The site on this DUF2283 domain-containing protein from Aquificae poses a mixed chemical problem: a run of glutamates lies beside strands rich in isoleucine and valine. An antibody Fv binding there has to cover greasy side chains without stranding the nearby carboxylates away from water or a polar partner. All the structures and outcomes here come from model predictions, and none from experiment.

Target sequence: MKVQYFPDTDTLYIELINATSVESEEIMEDIVVDYDTRGRIVGIEIEHFTERFRDKPVDIPIKLTSA

Starting Fv: VH: QVQLQQSGAELVRPGTSVKMSCKAAGYDFAAKVAGWIKQRPGHGLEWIGDIFPLLGITNYNEKFKVKATLTADTSSVTAYMQLSSLTSEDSAIYYCTRTYLRSFLYWGQGTLVTVSA VL: DIVMTQSPSSLAMSVGQKVTLSCKSSQSVYRSKRNKNYLAWYQQKPGQSPKMLVYFASTRASGVPDRFIGSGSGTDFTLTISSVQAEDLADYFCQQSLNGRSTFGAGTKLELK

Computed backbone of the complex, before any changes:
């Protein structure tokens, strides 16, 4: 699992699987999930990241390991 | 076949709490958003909030932010909603949903909550 | 905060007639970044859960008959039933989801003569 932050668009991207995305779904405001050909989640995109989490307690189970 | 099976009707007293369940089948529960909708005669349909089970991310209608708590257990494939400090205004049918493109594609059968002294 | 106003509140029609249901939002529900109107329509038959008919204003959900036609943009939306059937007796609700805070119209009750 890799986590990348893109300051120019204020977007957090969480890569779950290193695979090509073939379908995307906006599941909540500013949250898009990417799927592979098997329907597995390959990534999660959170737009307006600093606005969404500025003053809110959010449980994001991010476990960083040696990438 | 997508299925959302909700827990049975609840008859409860004011000031108490209730926790209802929504067991999912036929899709990848962790990867799809579960939503909750209140229906009361004369007040129509009200969106309560959503939960993305994989990350535990919630989004609440501000009106319900203190009233409702949404959780999900991916191992039991079940979404939960707890309502606190119940009043007669909380008497309603509560639906769980599987959201698609921020709309409510699949609906459970509803859980009737009756708050009576 | 976005108020959804449906009209008429009720309507009686004969089988085979064309029905047009109106939904008007207090603010535009169009998002230019995605080029979509965040507007959905639901049918609720007596004693049943709601069923989604249309999303993104005009896209029919899977399995919904062709007679259900969503249209409109911005603040003004319609659901048209091109030839009403007996099984279309229901309440119809519109819903917006633009700002992460869904709101619903009060509904239109469709009755058959």
């Amino acid at each position: 699992m890799k986590v990348q932050y893109f300051p120019d668009t204020d977007t957090l991207y969480i890569e779950l699987i290193n695979a090509t995305s073939v379908e995307s779904e906006e599941i909540m405001e500013d949250i898009v999930v990417d799927y592979d050909t098997r329907g597995r989640i390959v990534g999660i995109e959170i737009e307006h990241f600093t606005e969404r989490f500025r003053d809110k307690p959010v449980d994001i189970p991010i476990k960083l390991t040696s990438a | 076949q997508v299925q959302l099976q909700q827990s049975g009707a609840e008859l409860v007293r004011p000031g108490t709490s209730v926790k209802m369940s929504c067991k999912a089948a036929g899709y990848d529960f962790a990867a799809k958003v579960a939503g909750w909708i209140k229906q009361r005669p004369g007040h129509g349909l009200e969106w309560i909030g959503d939960i993305f089970p994989l990350l535990g991310i919630t989004n609440y209608n501000e009106k319900f932010k203190v009233k409702a708590t949404l959780t999900a257990d991916t191992s039991s494939v079940t979404a939960y909603m707890q309502l606190s400090s119940l009043t007669s205004e909380d008497s309603a049918i509560y639906y769980c949903t599987r959201t698609y493109l921020r709309s409510f594609l699949y609906w459970g059968q509803g859980t009737l909550v009756t708050v009576s002294a | 905060d976005i108020v959804m106003t449906q009209s008429p509140s009720s309507l009686a029609m004969s089988v085979g007639q064309k029905v047009t249901l109106s939904c008007k939002s207090s603010q535009s529900v169009y998002r230019s970044k995605r080029n979509k109107n965040y507007l959905a329509w639901y049918q609720q038959k007596p004693g049943q859960s709601p069923k989604m008919l249309v999303y993104f204003a005009s896209t029919r959900a899977s399995g919904v008959p062709d007679r259900f036609i969503g249209s409109g943009s911005g603040t003004d939306f319609t659901l048209t039933i091109s030839s009403v059937q007996a099984e279309d007796l229901a309440d119809y609700f519109c819903q917006q989801s633009l700002n992460g805070r869904s709101t619903f119209g009060a509904g239109t009750k469709l009755e058959l003569k």

Numbering runs sequentially along each chain. Binder residues are marked HC (heavy chain) or LC (light chain), and unmarked residues belong to the target. In the starting model, CDR-H2 covered the hydrophobic patch, CDR-H1 reached Glu25 and Tyr35, CDR-H3 lay along Glu25 to Glu29, and CDR-L1 presented basic side chains to Glu26 and Glu47. Each round was built on the incumbent, the best design up to that point, and compared with it.

The first round changed HC Phe52 to Tyr, which was predicted to impair binding severely. The phenyl ring, in CDR-H2, had rested against Ile27, Val33 and Ile44, and the variant could not be placed reliably on the target. The likely reason is a close, nonpolar fit that offers a hydroxyl neither room nor a partner.

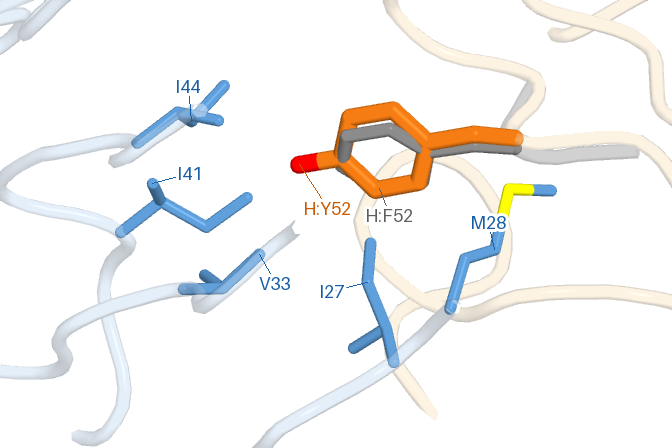
HC Phe52 to Tyr, overlaid on the earlier pose near Ile27, Val33 and Ile44, with the old side chain gray, the new one orange and target residues blue. In every panel, a dashed line is a polar contact in that particular model; the text follows the consensus of the predictions, so the two can differ.

Round 2 combined HC Lys32 to Arg, HC Arg102 to Met and LC Asn99 to Thr, and the calculation favored it. HC Arg32 kept the salt bridge to Glu25 and leaned against Tyr35, where the lysine had made a hydrogen bond. HC Met102, in CDR-H3, gave up a salt bridge to Glu26 and contact with Glu29 but lay along Glu26, Ile27 and Met28, a partly greasy stretch that plausibly suits methionine. LC Thr99 drew closer to Glu29, while LC Gly100 lost its backbone hydrogen bond there. No single mutation could be credited, and all three went into the new incumbent.

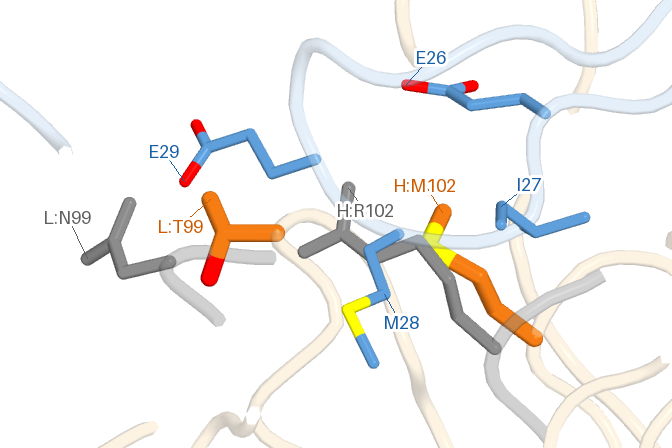
HC Arg102 to Met and LC Asn99 to Thr, beside Glu26, Ile27, Met28 and Glu29.

HC Thr58 to Ile with LC Arg31 to Phe, in round 3, left predicted binding about where it was. The threonine had only grazed Arg52, and neither new side chain held a steady contact. The salt bridge from LC Arg31 to Glu26 was lost, but LC Arg34 and LC Tyr38 settled against that glutamate, perhaps compensating. The incumbent stayed.

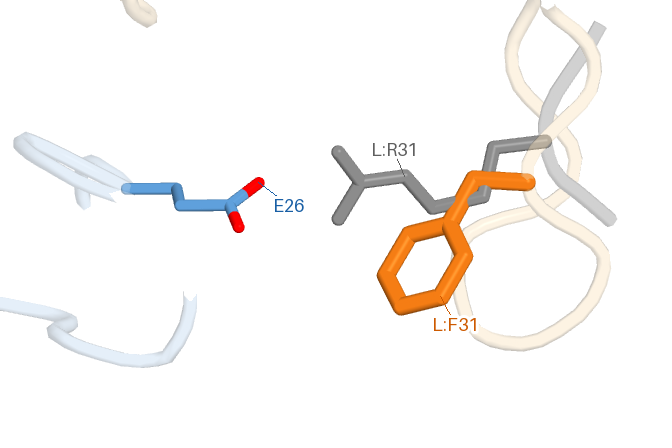
LC Arg31 to Phe, near Glu26.

Round 4 tried HC Ile51 to Arg, and the model was essentially indifferent. Both side chains merely brushed Met28, so the added charge found no partner on the target. Nearby, HC Ile57 traded Ile31 for Met28. The mutation was not kept.

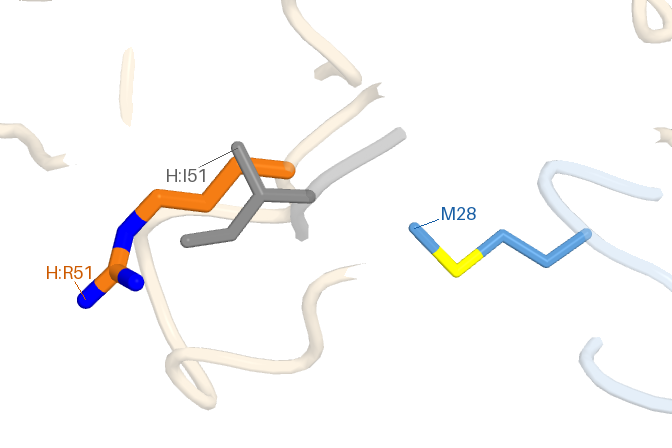
HC Ile51 to Arg, near Met28.

In round 5, HC Ala31 to Ile, HC Arg32 to Val and LC Tyr38 to Lys made a design far less likely to bind, by the model. HC Ala31 had touched Ile41 and hydrogen-bonded to Tyr35 through its backbone; the isoleucine met Ile44 instead. The valine abandoned Glu25 and Tyr35, and the lysine did not replace the tyrosine's hydrogen bond to Glu26. The whole pose shifted, taking HC Phe52 off Ile27 and Val33. Several polar anchors went at once, so the blame could not be divided.

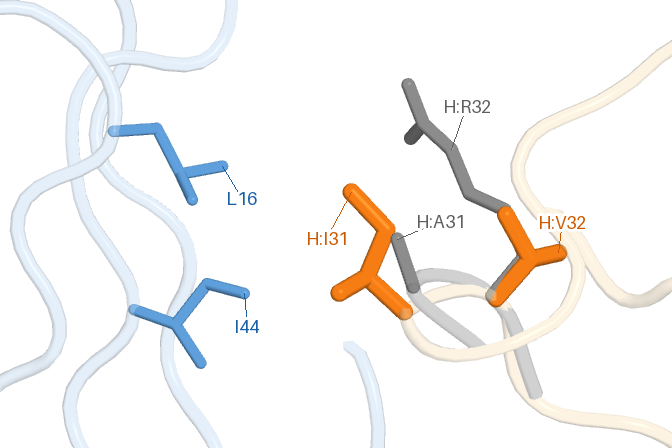
HC Ala31 to Ile and HC Arg32 to Val near Leu16 and Ile44, with the old binder overlaid on the new pose.

Round 6 changed LC Arg31 to Tyr and was predicted to improve binding. In place of the salt bridge, the tyrosine both hydrogen-bonded to Glu26 and lay against it. The phenylalanine of round 3 had done neither, which suggests that the hydroxyl held the ring in place. LC Tyr38 lost its own bond to Glu26, while LC Lys33 gained a salt bridge there and HC Phe52 reached Ile41. This design became the incumbent.

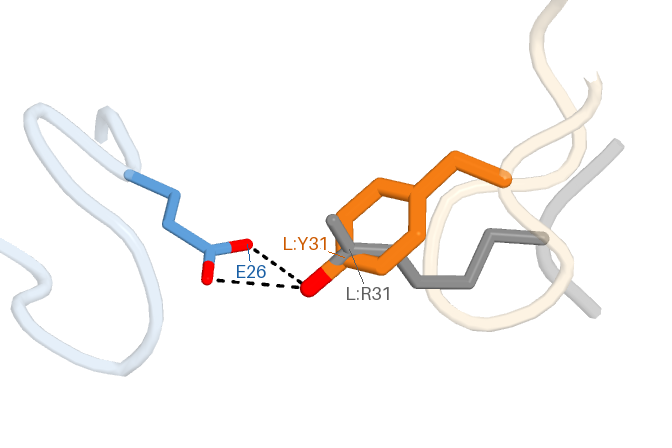
LC Arg31 to Tyr, beside Glu26.

HC Arg32 to His and HC Leu54 to Met came together in round 7 and were expected to hurt. The methionine, at a position that had only skimmed the hydrophobic patch, reached Leu64 and made a backbone-to-backbone hydrogen bond with Lys63. The histidine, shorter than arginine and mostly uncharged, held neither Glu25 nor Tyr35, and HC Ala31 lost its contacts too. Loosening CDR-H1 probably outweighed the gains, and both mutations were dropped.

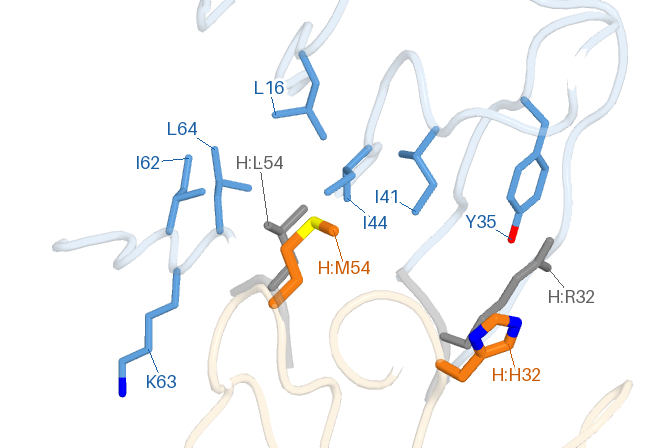
HC Leu54 to Met and HC Arg32 to His, with Tyr35, Ile41, Ile44, Lys63 and Leu64.

Round 8 introduced HC Leu55 to Glu, HC Ile57 to Val and HC Tyr100 to Ser, a set strongly disfavored by the calculation. No dependable complex emerged. HC Leu55 had sat against Ile44 and HC Ile57 against Ile31, while HC Tyr100 had been only marginally near Glu23 and Glu25. A carboxylate driven into the hydrophobic patch is the natural suspect, though it was not tested alone.

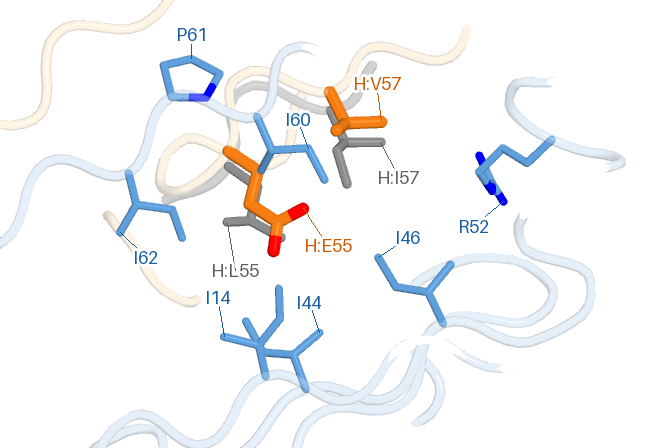
HC Leu55 to Glu and HC Ile57 to Val, overlaid on the earlier pose near Ile14, Ile44, Ile46 and Ile60.

With HC Leu54 to Phe and HC Leu101 to Phe, round 9 was predicted to bind more tightly. HC Phe54 made real contact with Leu16, Ile41 and Ile44, which the leucine had scarcely reached. HC Phe101 kept its predecessor's backbone hydrogen bond and side-by-side contact with Glu25, and HC Met102 regained Ile27, lost in round 6. Fuller coverage of the patch is the more visible explanation, but the mutations were not separated. Both entered the incumbent.

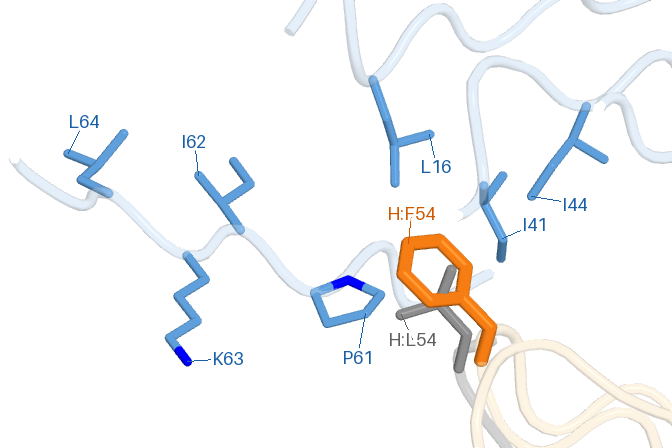
HC Leu54 to Phe, with Leu16, Ile41 and Ile44.

Round 10 took HC Phe52 to Leu, which was expected to hurt badly. The ring had spanned Ile27, Val33, Ile41 and Ile44, whereas leucine held only Ile27. Read with round 1, this suggests that the pocket selects for size and shape as well as hydrophobicity.

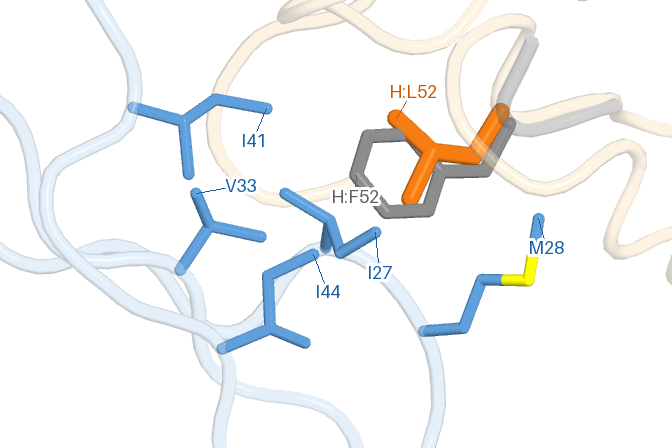
HC Phe52 to Leu, among Ile27, Val33, Ile41 and Ile44.

HC Ala31 to Leu, in round 11, was predicted to bind much more weakly. Leucine kept Ile41 and added Leu16, but the backbone hydrogen bond to Tyr35 disappeared. HC Phe54 lost Leu16, and HC Phe52 lost Val33 and Ile41. The larger side chain seems to have won its contact at the expense of better-placed neighbours, as the isoleucine may have done in round 5.

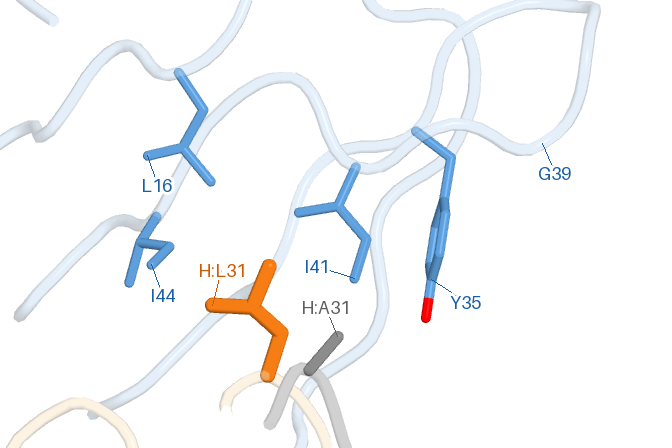
HC Ala31 to Leu, with Leu16, Tyr35 and Ile41.

Round 12 brought HC Val33 to Phe, HC Leu55 to Ile and HC Phe101 to Leu, and predicted binding fell sharply. The model found no convincing placement. HC Val33 had fitted against Ile27 and Met28, and HC Leu55 against Ile14, Ile44 and Ile60. Leucine had already served beside Glu25 at HC 101, so suspicion falls more on the bulky ring or the altered branching at those hydrophobic contacts.

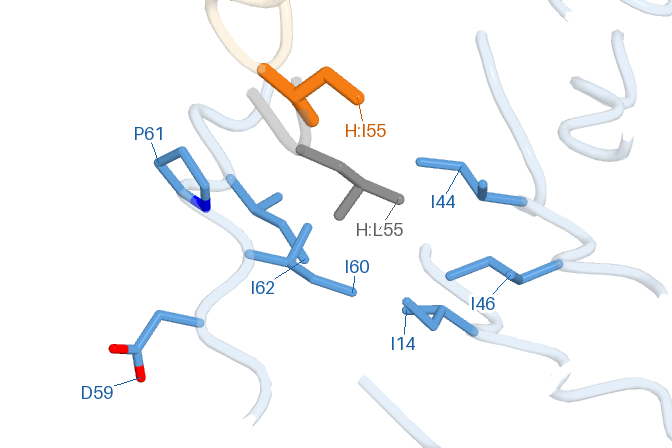
HC Leu55 to Ile, near Ile14, Ile44 and Ile60.

The calculation disfavored round 13, which paired HC Arg32 to His with LC Tyr31 to Leu. This time the histidine stayed against Tyr35, but the salt bridge to Glu25 was again absent. The leucine could not hydrogen-bond to Glu26 and hardly reached it, although LC Tyr38 recovered its bond. Each mutation took a polar partner from a glutamate, and either could have contributed.

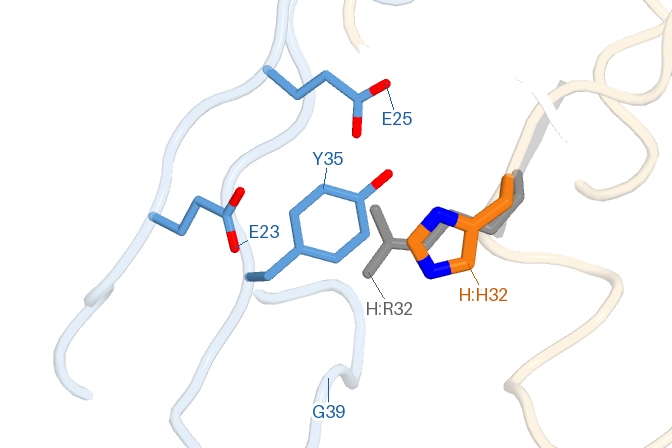
HC Arg32 to His, with Glu25 and Tyr35.

Round 14 tested HC Ile57 to Val alone, with no appreciable change in predicted binding. The valine touched Phe53 instead of Ile31, and HC Leu55 slipped off Ile60. The incumbent stayed, and the result suggests that this mutation was not the main trouble in round 8.

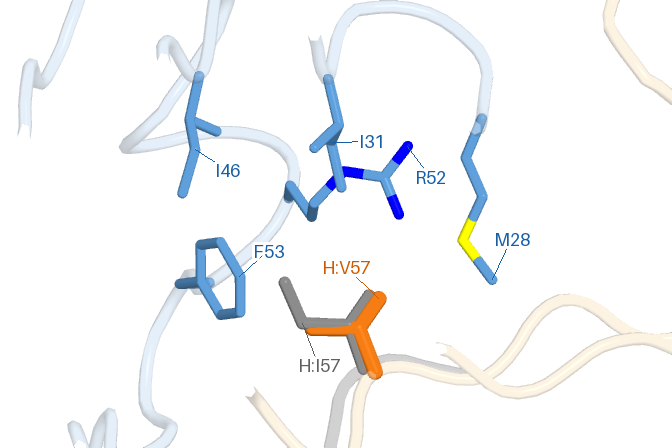
HC Ile57 to Val, near Ile31 and Phe53.

In round 15, HC Arg32 to Trp, HC Tyr100 to His and LC Lys33 to Tyr were predicted to impair binding greatly. Tryptophan kept contact with Tyr35 but could not form the salt bridge to Glu25, and the histidine stayed as peripheral as its predecessor. LC Tyr33 lost the salt bridge to Glu47, and LC Tyr31 came away from Glu26. Stripping positive charge from opposite an acidic surface is a plausible cause.

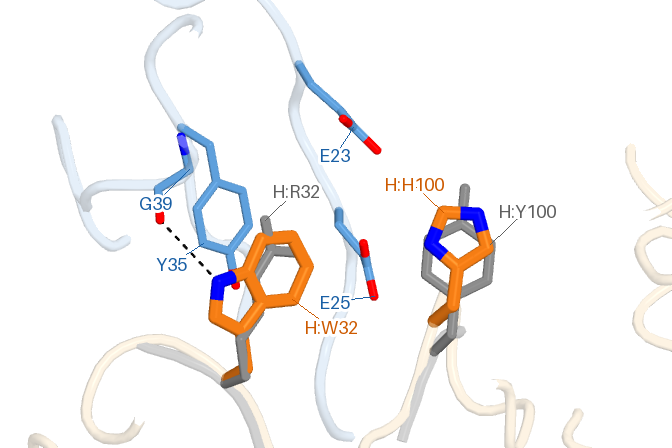
HC Arg32 to Trp and HC Tyr100 to His, with Glu23, Glu25 and Tyr35.

LC Tyr31 to Lys and LC Arg101 to Lys made round 16 about as likely to bind as the incumbent, by the model. LC Lys31 replaced the tyrosine's contacts with a salt bridge to Glu26, and LC 101 had no steady target contact in either form. Glu26 apparently accepts more than one kind of polar partner, though the contacts do not explain why lysine matched tyrosine when arginine had not. Neither mutation was kept.

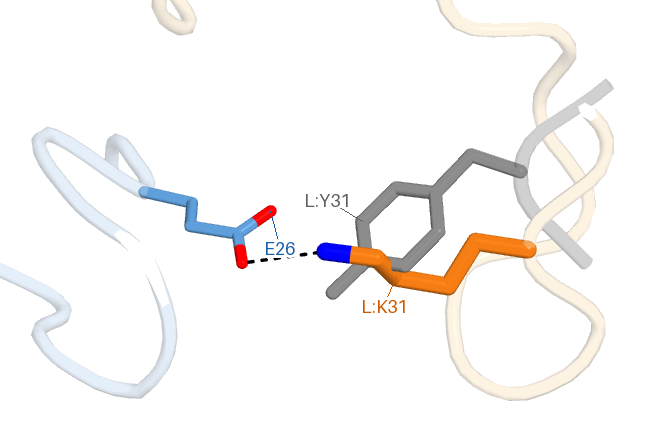
LC Tyr31 to Lys, beside Glu26.

Round 17 combined HC Phe52 to Ile, HC Phe101 to Tyr and HC Met102 to Ile, and was heavily disfavored by the calculation. The variant had no trustworthy pose. Its mutations touched both the hydrophobic pocket and the CDR-H3 contacts along Glu25 to Met28. Given rounds 1 and 10, losing HC Phe52 may have been enough, so little can be said about the other two.

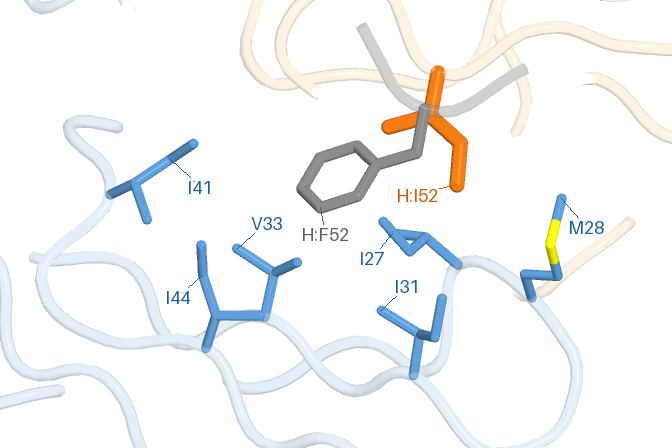
HC Phe52 to Ile, near Ile27, Val33, Ile41 and Ile44.

HC Asp50 to Ala, HC Tyr100 to Glu and HC Phe101 to Trp, in round 18, were predicted to weaken binding. HC 50 remained at the fringe of Met28, and the tryptophan preserved the backbone hydrogen bond and contact with Glu25. HC Glu100, however, put a negative charge close to Glu23 and Glu25, and HC Met102 lost Ile27. Repulsion is the likeliest explanation, although the glutamate was not tested alone.

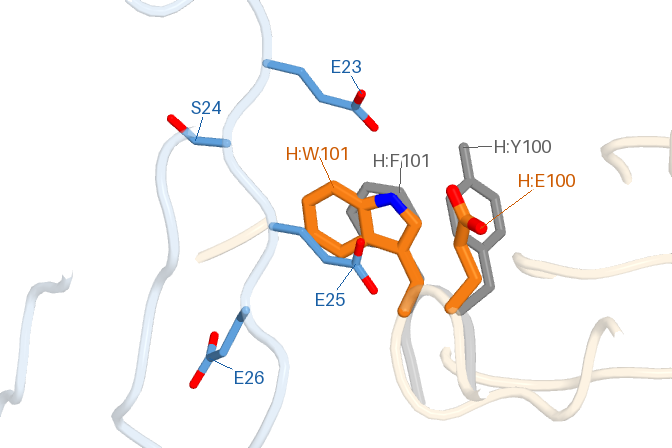
HC Phe101 to Trp and HC Tyr100 to Glu, beside Glu23 and Glu25.

The best design overall was therefore that of round 9, carrying HC Arg32, HC Phe54, HC Phe101, HC Met102, LC Tyr31 and LC Thr99. It was predicted to bind far more tightly than the start, with a confidently modelled interface.

Final Fv: VH: QVQLQQSGAELVRPGTSVKMSCKAAGYDFAARVAGWIKQRPGHGLEWIGDIFPFLGITNYNEKFKVKATLTADTSSVTAYMQLSSLTSEDSAIYYCTRTYFMSFLYWGQGTLVTVSA VL: DIVMTQSPSSLAMSVGQKVTLSCKSSQSVYYSKRNKNYLAWYQQKPGQSPKMLVYFASTRASGVPDRFIGSGSGTDFTLTISSVQAEDLADYFCQQSLTGRSTFGAGTKLELK

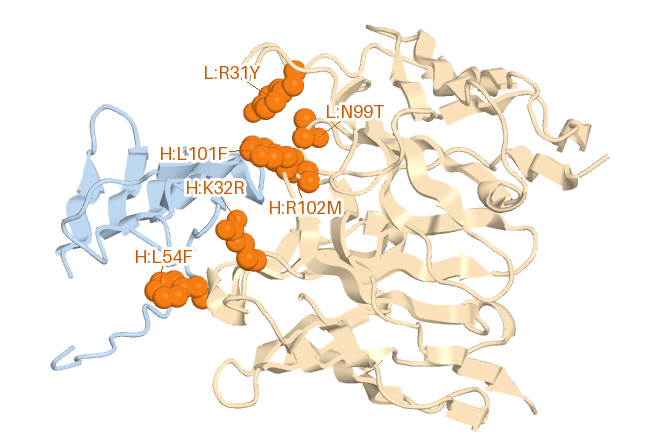
The final complex, with the target pale blue, the binder pale orange and the side chains that differ from the start as orange spheres.

On the hydrophobic side of this target, the predictions favor a precise fit. They call for phenylalanine at HC 52 against Ile27, Val33, Ile41 and Ile44, and a small residue at HC 31 that leaves the backbone free to bond with Tyr35. With less certainty, since these were changed only in combination, they favor phenylalanine at HC 54, leucine at HC 55, valine at HC 33 and methionine at HC 102. HC 57 tolerates isoleucine or valine.

On the acidic side, they favor a partner for each engaged glutamate: a long basic residue at HC 32 and the backbone of HC 101 for Glu25, tyrosine or lysine at LC 31 alongside LC Arg34 for Glu26, and LC Lys33 for Glu47. They argue against replacing HC Phe52 even conservatively or enlarging HC Ala31, and, more tentatively, against removing those basic side chains or placing a carboxylate in the hydrophobic patch or beside Glu23 and Glu25.